The target was the DUF4279 domain-containing protein.

Target sequence: MINMNSRKTLRSSDYEGCEECRVSLLIYLNEYIHPDEVSNILQLEPTKKNIIGTVVTNSLGRTRKITVAGWFLSSEKYVQSKDIRDHLDWLLRKILPSKNGLIQLQNIQGIQMRIECDWWAISTRGPTLWPEQMKIMADLNLECTFNISFYGSKD

Starting nanobody, numbered sequentially along the chain: QGQLVESGGGLVQPGGSLRLSCADAGSSYPILFMGWYRQAPGKERELVARILLGSYIRYADFVKGRFTISRDNAKSTLYLQMNSLKPEDTAMYYCAKVVILSKKSLYQYWGQGTRVTVSA

Here is the predicted structure of the unmutated complex.
């Protein structure tokens, strides 16, 4: 008897075609909500937050003032895998207990919320998601955006 | 119009207490948050405390446990209990609320303010 589970793409920490990847929950706020209030609502700490009026400097030494507040939770320093599914499992496990808070935030005008998968490709093979992960994102009412960059071009 | 009316300010000695009240005459618009701000002479208005979505409380760092914000829904009144008052708490205290006007817009209302003076 053929095991139907053998048809799923297997997890691999050295996933072919990926140089680097990460998954983030991105919450962009309106002018009234402070990122610390998001932390309170979700009972989670972000890996990065943007506070309106803060001056930030890029790697070229240029500065700008933050005009849109944000609350971000990234797998970057917590998951060491080239398989995006490892990053997504980490993120979904952390945010699933906060479902009610996520829905409350989504109902506030001017708040934008999504999962973003960052993928630095070294071939045409892209990331794989499992149905279980997509179901959880749907239950949390979160769209998923893929930000794909081709790594290794020297032109 | 009867939007927001503050009361309970006054003159108090250092270490004393005051309870500020903000009567909300109400409106047909849902409230996103209500809170207290203050402005000392020559300084910018700053957050003291607020309640977001009727539940999530935020205090400014300078409060350090001395003040407590609360709301009595039956009276439509927001309170600020201020204990252990210091001279640097001297300011005009304002009540504010933000309401949801439509699917696309929010609006912030301010009260006229109540003066708090903490003097030795």
């Amino acid at each position: 008897m053929i095991n139907m589970n053998s048809r799923k793409t297997l997890r691999s920490s050295d996933y072919e075609g990926c140089e680097e990847c990460r998954v983030s929950l991105l919450i962009y706020l309106n002018e009234y909500i402070h990122p610390d209030e998001v932390s309170n609502i979700l009972q989670l700490e972000p890996t990065k937050k943007n506070i309106i009026g803060t001056v930030v400097t890029n790697s070229l030494g240029r500065t700008r003032k933050i005009t849109v507040a944000g609350w971000f939770l990234s797998s970057e320093k917590y998951v060491q895998s080239k398989d995006i599914r490892d990053h997504l499992d980490w993120l979904l496990r952390k945010i699933l207990p906060s479902k009610n808070g996520l829905i409350q935030l989504q109902n506030i005008q001017g708040i934008q919320m999504r999962i973003e998968c960052d993928w630095w490709a070294i071939s045409t093979r892209g990331p794989t998601l499992w149905p279980e992960q997509m179901k959880i994102m749907a239950d949390l009412n979160l769209e998923c955006t893929f930000n794909i960059s081709f790594y290794g071009s020297k032109d | 119009q009867g939007q927001l009316v503050e009361s309970g300010g006054g003159l108090v000695q250092p270490g004393g207490s005051l309870r500020l009240s903000c009567a909300d005459a109400g409106s047909s618009y849902p409230i996103l948050f209500m809170g207290w701000y203050r402005q000392a002479p020559g300084k910018e208005r700053e957050l003291v405390a607020r309640i977001l979505l009727g539940s999530y409380i935020r205090y400014a760092d300078f409060v350090k446990g001395r003040f407590t914000i609360s709301r009595d829904n039956a009276k439509s009144t927001l309170y600020l209990q201020m204990n252990s008052l210091k001279p640097e708490d001297t300011a005009m205290y304002y009540c504010a609320k933000v309401v949801i006007l439509s699917k696309k817009s929010l609006y912030q209302y301010w009260g006229q303010g109540t003066r708090v003076t903490v003097s030795a």

All structures and binding outcomes here were computed from modelled interfaces, not measured.

## Mutant 1

Between the starting design and the p.Arg58Gly, p.Ser105Asp mutant, the better predicted binder was the starting design. In the binder's CDR2, Arg58 had rested against target His34 and Glu37, while Ser105 in CDR3 had no consistent partner. The mutant could not be placed reliably, plausibly because glycine removed that contacting side chain, though either swap may have contributed.

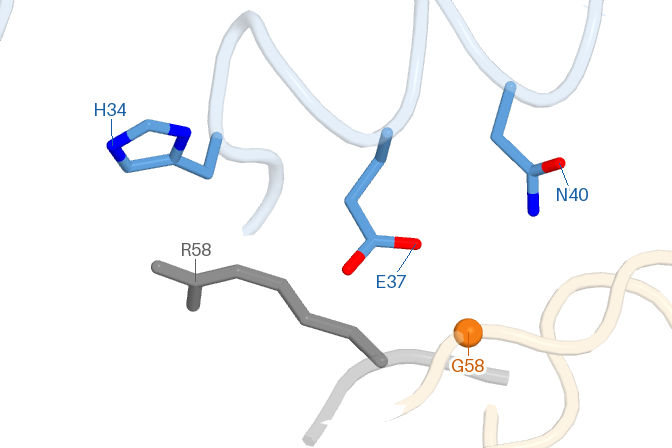
The p.Arg58Gly swap, old side chain in gray and new residue in orange, with target His34, Glu37 and Asn40 in blue. Here and below, any dashes link polar atoms that lie close in one sampled model; the text follows the consensus of the predictions, so the two can differ.

## Mutant 2

Relative to the current lead, still the starting design, p.Arg58Ser was predicted to bind worse. This swap alone left the binding orientation uncertain. Serine, like glycine, was probably too short to replace arginine against target His34 and Glu37, and it offered no positive charge near the glutamate.

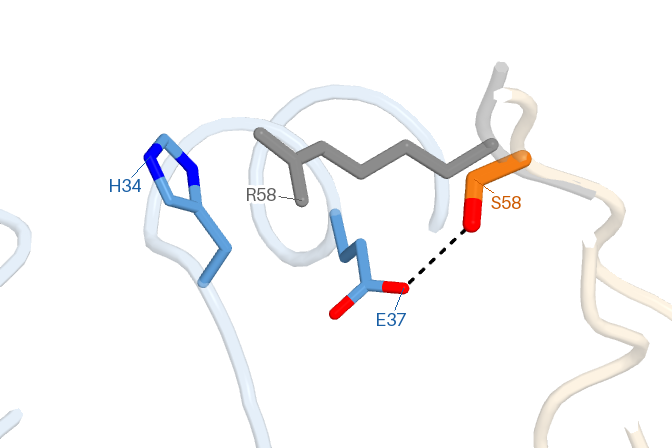
The p.Arg58Ser swap with target His34 and Glu37.

## Mutant 3

With p.Lys104Gly, predicted binding went down. Binder Lys104 in CDR3 had only grazed target Gln109, yet the mutant had no dependable placement. So slight a contact hardly explained the loss; glycine may have made the loop too flexible.

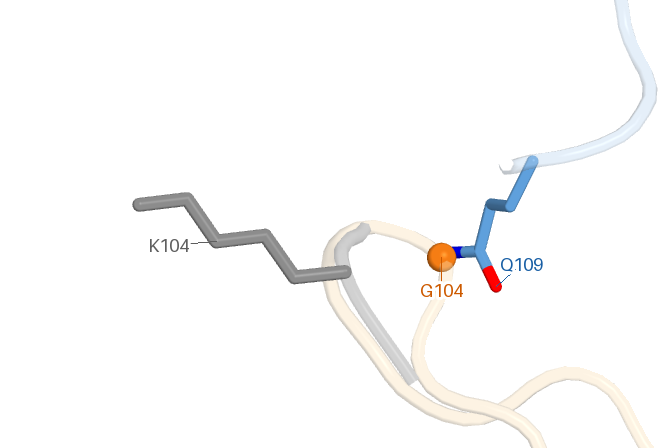
The p.Lys104Gly mutant overlaid on the earlier design's pose, with target Gln109.

## Mutant 4

Together, p.Leu53Asn and p.Lys103Thr seemed to hurt modelled binding. The binder's Leu53 in CDR2 had lain against target Ile108, and its Lys103 in CDR3 had brushed target Gln109. No clear binding mode emerged afterward. Polar asparagine may have suited the isoleucine poorly, but neither swap was tested alone.

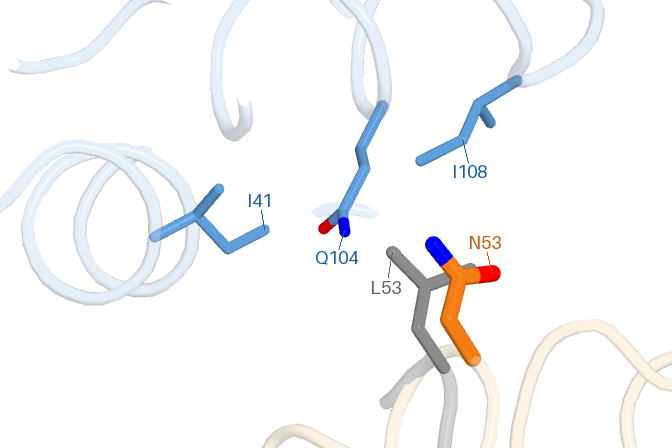
The p.Leu53Asn swap with target Ile41, Gln104 and Ile108.

## Mutant 5

With p.Leu106Phe, the current lead was roughly matched as a predicted binder. Both side chains at this CDR3 position met target Tyr32 and Gln109, and binder Leu32 gained contact with target Tyr32. The aromatic ring apparently fitted without adding much, and leucine stayed.

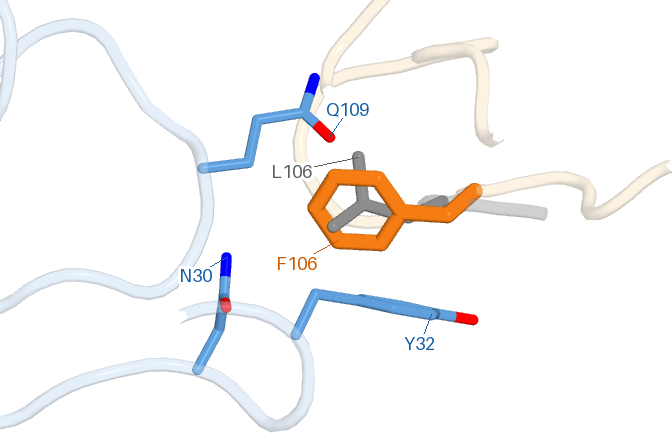
The p.Leu106Phe swap with target Asn30, Tyr32 and Gln109.

## Mutant 6

The p.Tyr56Lys, p.Ser105Phe mutant was predicted to bind worse. Binder Tyr56 in CDR2 had sat against target Ile41 and Gln104, hydrogen bonding to the latter, whereas binder Ser105 had no regular contact. The new complex was too uncertain to interpret. Flexible, charged lysine was plausibly a poor substitute for a flat ring, although the phenylalanine may also have mattered.

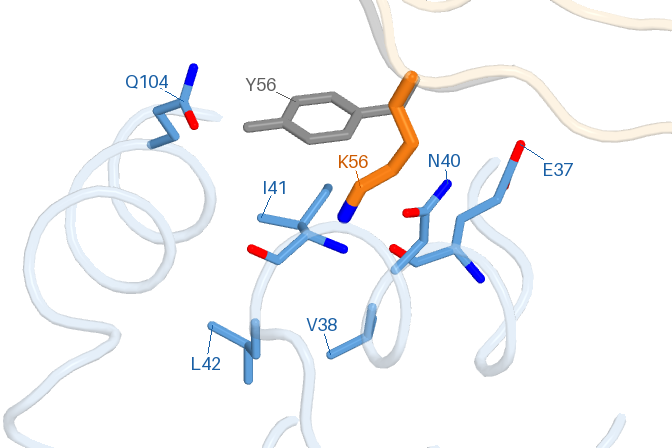
The p.Tyr56Lys swap overlaid on the earlier design's pose, with target Glu37, Val38, Asn40, Ile41, Leu42 and Gln104.

## Mutant 7

Between the current lead and the p.Lys103Asp, p.Tyr107Lys mutant, the better predicted binder was the mutant, and both CDR3 swaps were carried forward. Binder Asp103 skimmed target Gln109 as lysine had, and binder position 107 had no lasting contact before or after. However, the backbone of binder Ser105 gained a hydrogen bond to target Gln109, suggesting that the pair had adjusted the loop.

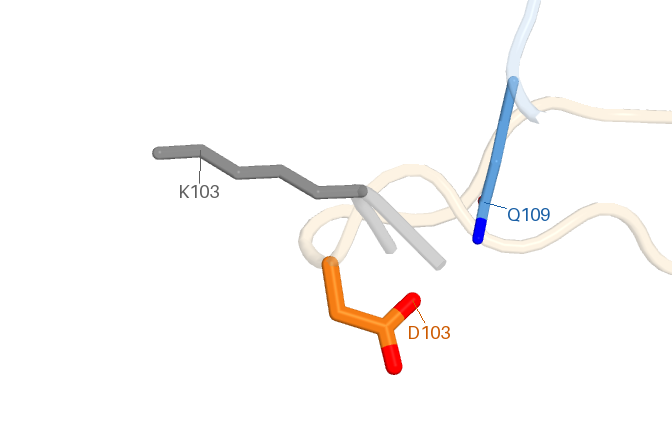
The p.Lys103Asp swap with target Gln109.

## Mutant 8

Relative to the current lead, p.Arg50Leu with p.Tyr56Trp was expected to bind far worse. Binder Arg50 in CDR2 had formed a salt bridge with target Glu37 and a hydrogen bond to the backbone of target Tyr32. Binder Tyr56 had met target Asn40 and Ile41 and hydrogen bonded to target Gln104. The mutant found no convincing fit. Leucine could supply neither of arginine's polar interactions, and tryptophan added bulk while lacking the hydroxyl, so both may have been costly.

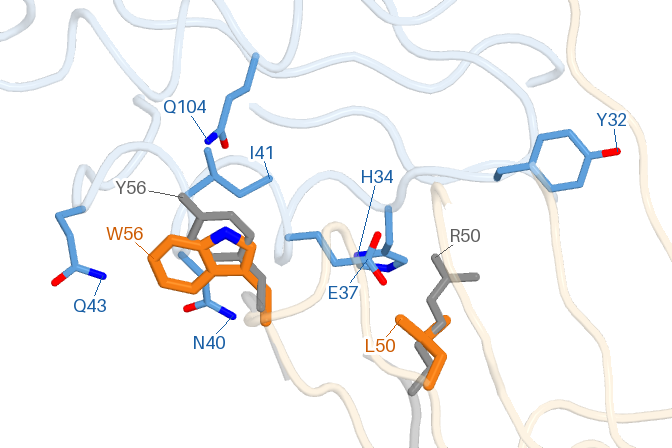
The p.Tyr56Trp and p.Arg50Leu swaps with target Tyr32, His34, Glu37, Asn40, Ile41 and Gln104.

## Mutant 9

With p.Leu53Met, predicted binding stayed about level. Binder Leu53 lay just within reach of target Ile41, Gln104 and Ile108, and methionine engaged them more fully. The patch seemed to accept either hydrophobic side chain without rewarding closer contact, so the swap was not kept.

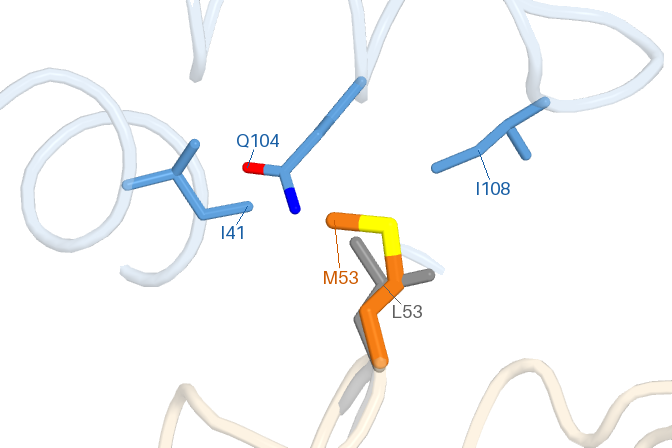
The p.Leu53Met swap with target Ile41, Gln104 and Ile108.

## Mutant 10

Combining p.Phe33Tyr and p.Val98Tyr seemed to hurt predicted binding severely. The binder's Phe33 in CDR1 and Val98 in CDR3 had both leaned on target Tyr32, and the mutant's position was unresolved. Larger side chains may have crowded that ring, particularly in place of the small valine.

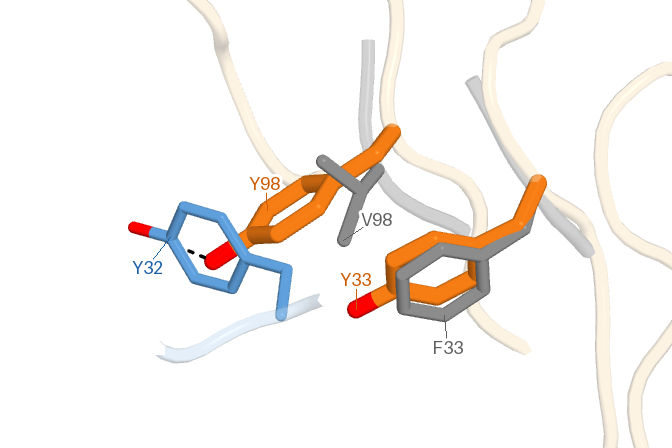
The p.Val98Tyr and p.Phe33Tyr swaps with target Tyr32.

## Mutant 11

Against p.Phe33Tyr plus p.Tyr56His, the current lead remained the better predicted binder. Binder Tyr33 preserved the contact with target Tyr32. Binder His56 still met target Ile41 but lost the contact with target Asn40 and the hydrogen bond to target Gln104. Histidine's shorter reach was a plausible cause, though a cost from the other swap could not be excluded.

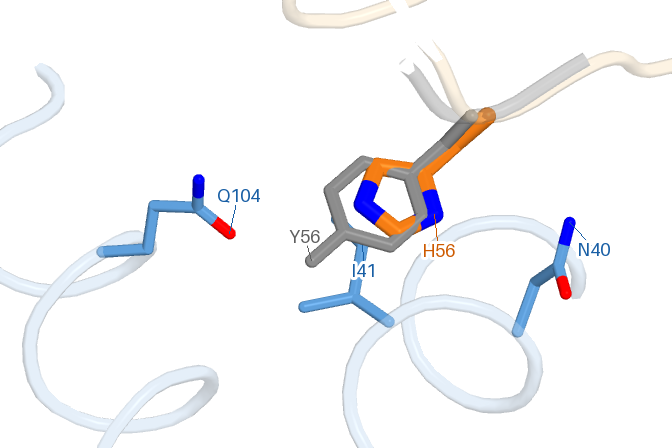
The p.Tyr56His swap with target Asn40, Ile41 and Gln104.

## Mutant 12

The p.Leu106Trp, p.Gln108His mutant was computed to bind far worse. Both original CDR3 residues had pressed against target Tyr32, and no trustworthy arrangement remained. Since phenylalanine had been tolerated at binder position 106, aromatic character alone was an unlikely cause. Tryptophan's greater size, the histidine, or both may have spoiled the fit.

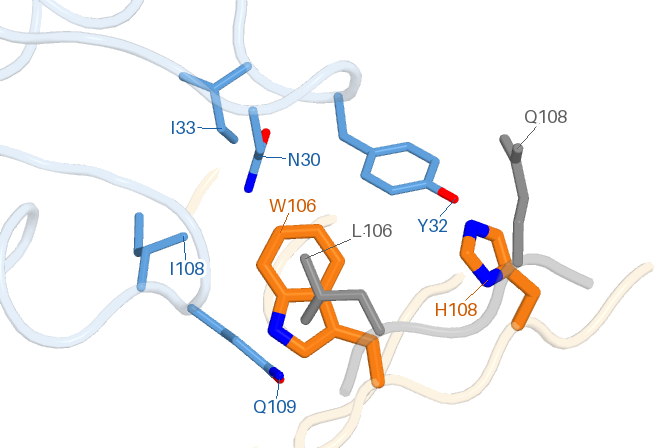
The p.Leu106Trp and p.Gln108His swaps with target Asn30, Tyr32, Ile33, Ile108 and Gln109.

## Mutant 13

Between the current lead and the p.Leu53Arg, p.Asp103Ser mutant, the better predicted binder was the lead, by a wide margin. Binder Leu53 had lightly contacted target Ile41, Gln104 and Ile108, and binder Asp103 had just reached target Gln109. The mutant's contacts could not be assigned. Charge beside the isoleucines may have been unfavorable, and losing aspartate may have unsettled CDR3.

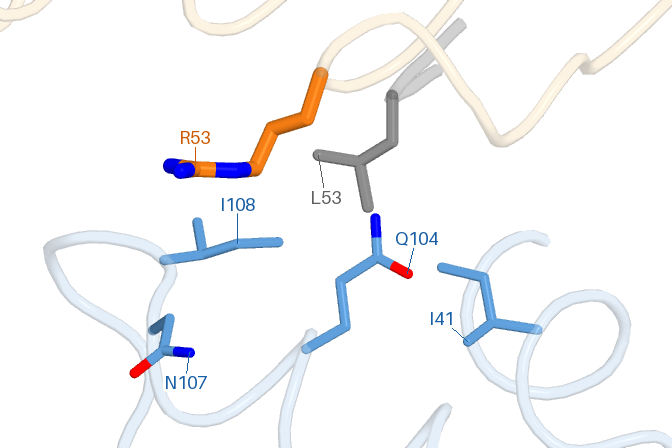
The p.Leu53Arg swap with target Ile41, Gln104, Asn107 and Ile108.

## Mutant 14

Relative to the current lead, p.Ser55Lys was predicted to bind better, and it was kept. Neither residue at this CDR2 position consistently touched the target, so contacts did not explain the gain. Longer-range attraction to acidic target residues was one possibility.

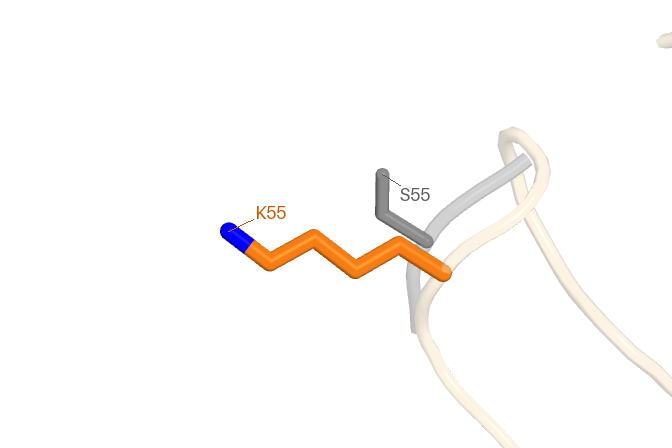
The p.Ser55Lys swap, with no target residue near enough to draw.

## Mutant 15

With p.Phe33Ser and p.Met34Ile, predicted binding went up, and both CDR1 swaps joined the lead. Binder position 33 gave up its contact with target Tyr32, while binder position 34 had no stable target partner in either form. The contacts left the gain unexplained, though the pair may have eased crowding or reshaped the loop.

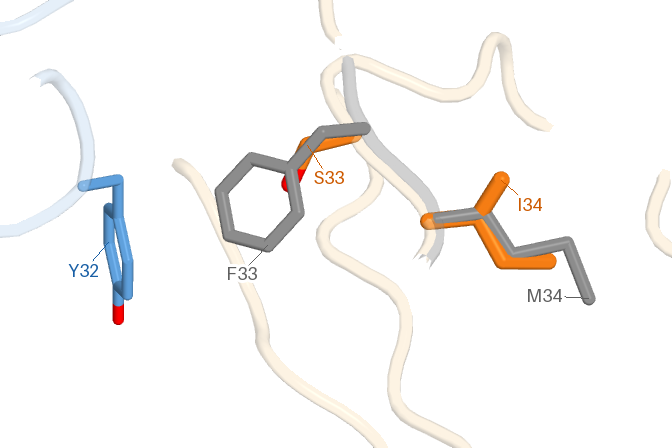
The p.Phe33Ser and p.Met34Ile swaps with target Tyr32.

## Mutant 16

Against p.Leu32Tyr plus p.Arg50Ser, the current lead remained the better predicted binder. In CDR1, binder Leu32 had touched target Ile108; tyrosine also reached target Ile33 and Ile41 and hydrogen bonded to target Glu37. Binder Ser50, however, lost arginine's salt bridge to target Glu37 and its bond to the target Tyr32 backbone.

Elsewhere, binder Leu53 gained contact with target Ile41, binder Arg58 formed a salt bridge with target Asp36, and the backbones of binder Lys104 and target Gln109 hydrogen bonded. Binder Leu52 lost target Ile33. The additions apparently failed to offset the losses, although the swaps were not separated.

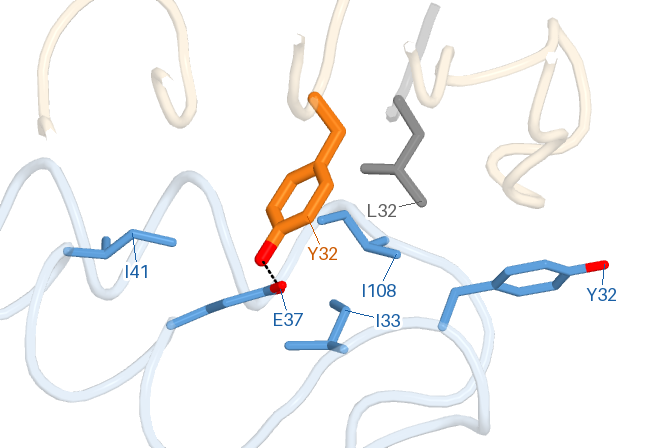
The binder's p.Leu32Tyr swap with target Tyr32, Ile33, Glu37, Ile41 and Ile108.

## The resulting design

Mutant 15 was the best overall and was predicted to bind far better than the start. It carried p.Phe33Ser, p.Met34Ile, p.Ser55Lys, p.Lys103Asp and p.Tyr107Lys.

Final sequence: QGQLVESGGGLVQPGGSLRLSCADAGSSYPILSIGWYRQAPGKERELVARILLGKYIRYADFVKGRFTISRDNAKSTLYLQMNSLKPEDTAMYYCAKVVILSDKSLKQYWGQGTRVTVSA

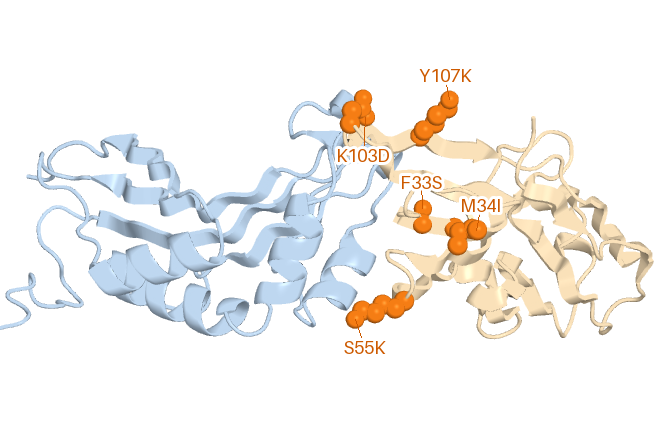
The whole final complex, with the target pale blue, the binder pale orange and side chains differing from the start as orange spheres.

In this confidently modelled interface, binder Arg50 held target Glu37 and the target Tyr32 backbone, while binder Arg58 met target Glu37 and hydrogen bonded to target His34. The binder's Val98, Leu106 and Gln108 gathered around target Tyr32. Binder Leu52 met target Ile33 and Glu37, binder Tyr56 covered target Asn40 and Ile41, and the binder's Leu32 and Leu53 reached target Ile108 and Gln104, respectively.

On the binder, the predictions favored arginine at 50 and 58, tyrosine at 56, leucine or methionine at 53, and leucine or phenylalanine at 106. Outside the main contacts, they favored Lys55, Asp103 with Lys107, and Ser33 with Ile34. They disfavored shortening Arg58 and placing glycine at 104. On the evidence of paired swaps only, they also argued against replacing Arg50 or Tyr56, putting polar or charged residues at 53, and crowding target Tyr32 with much larger side chains.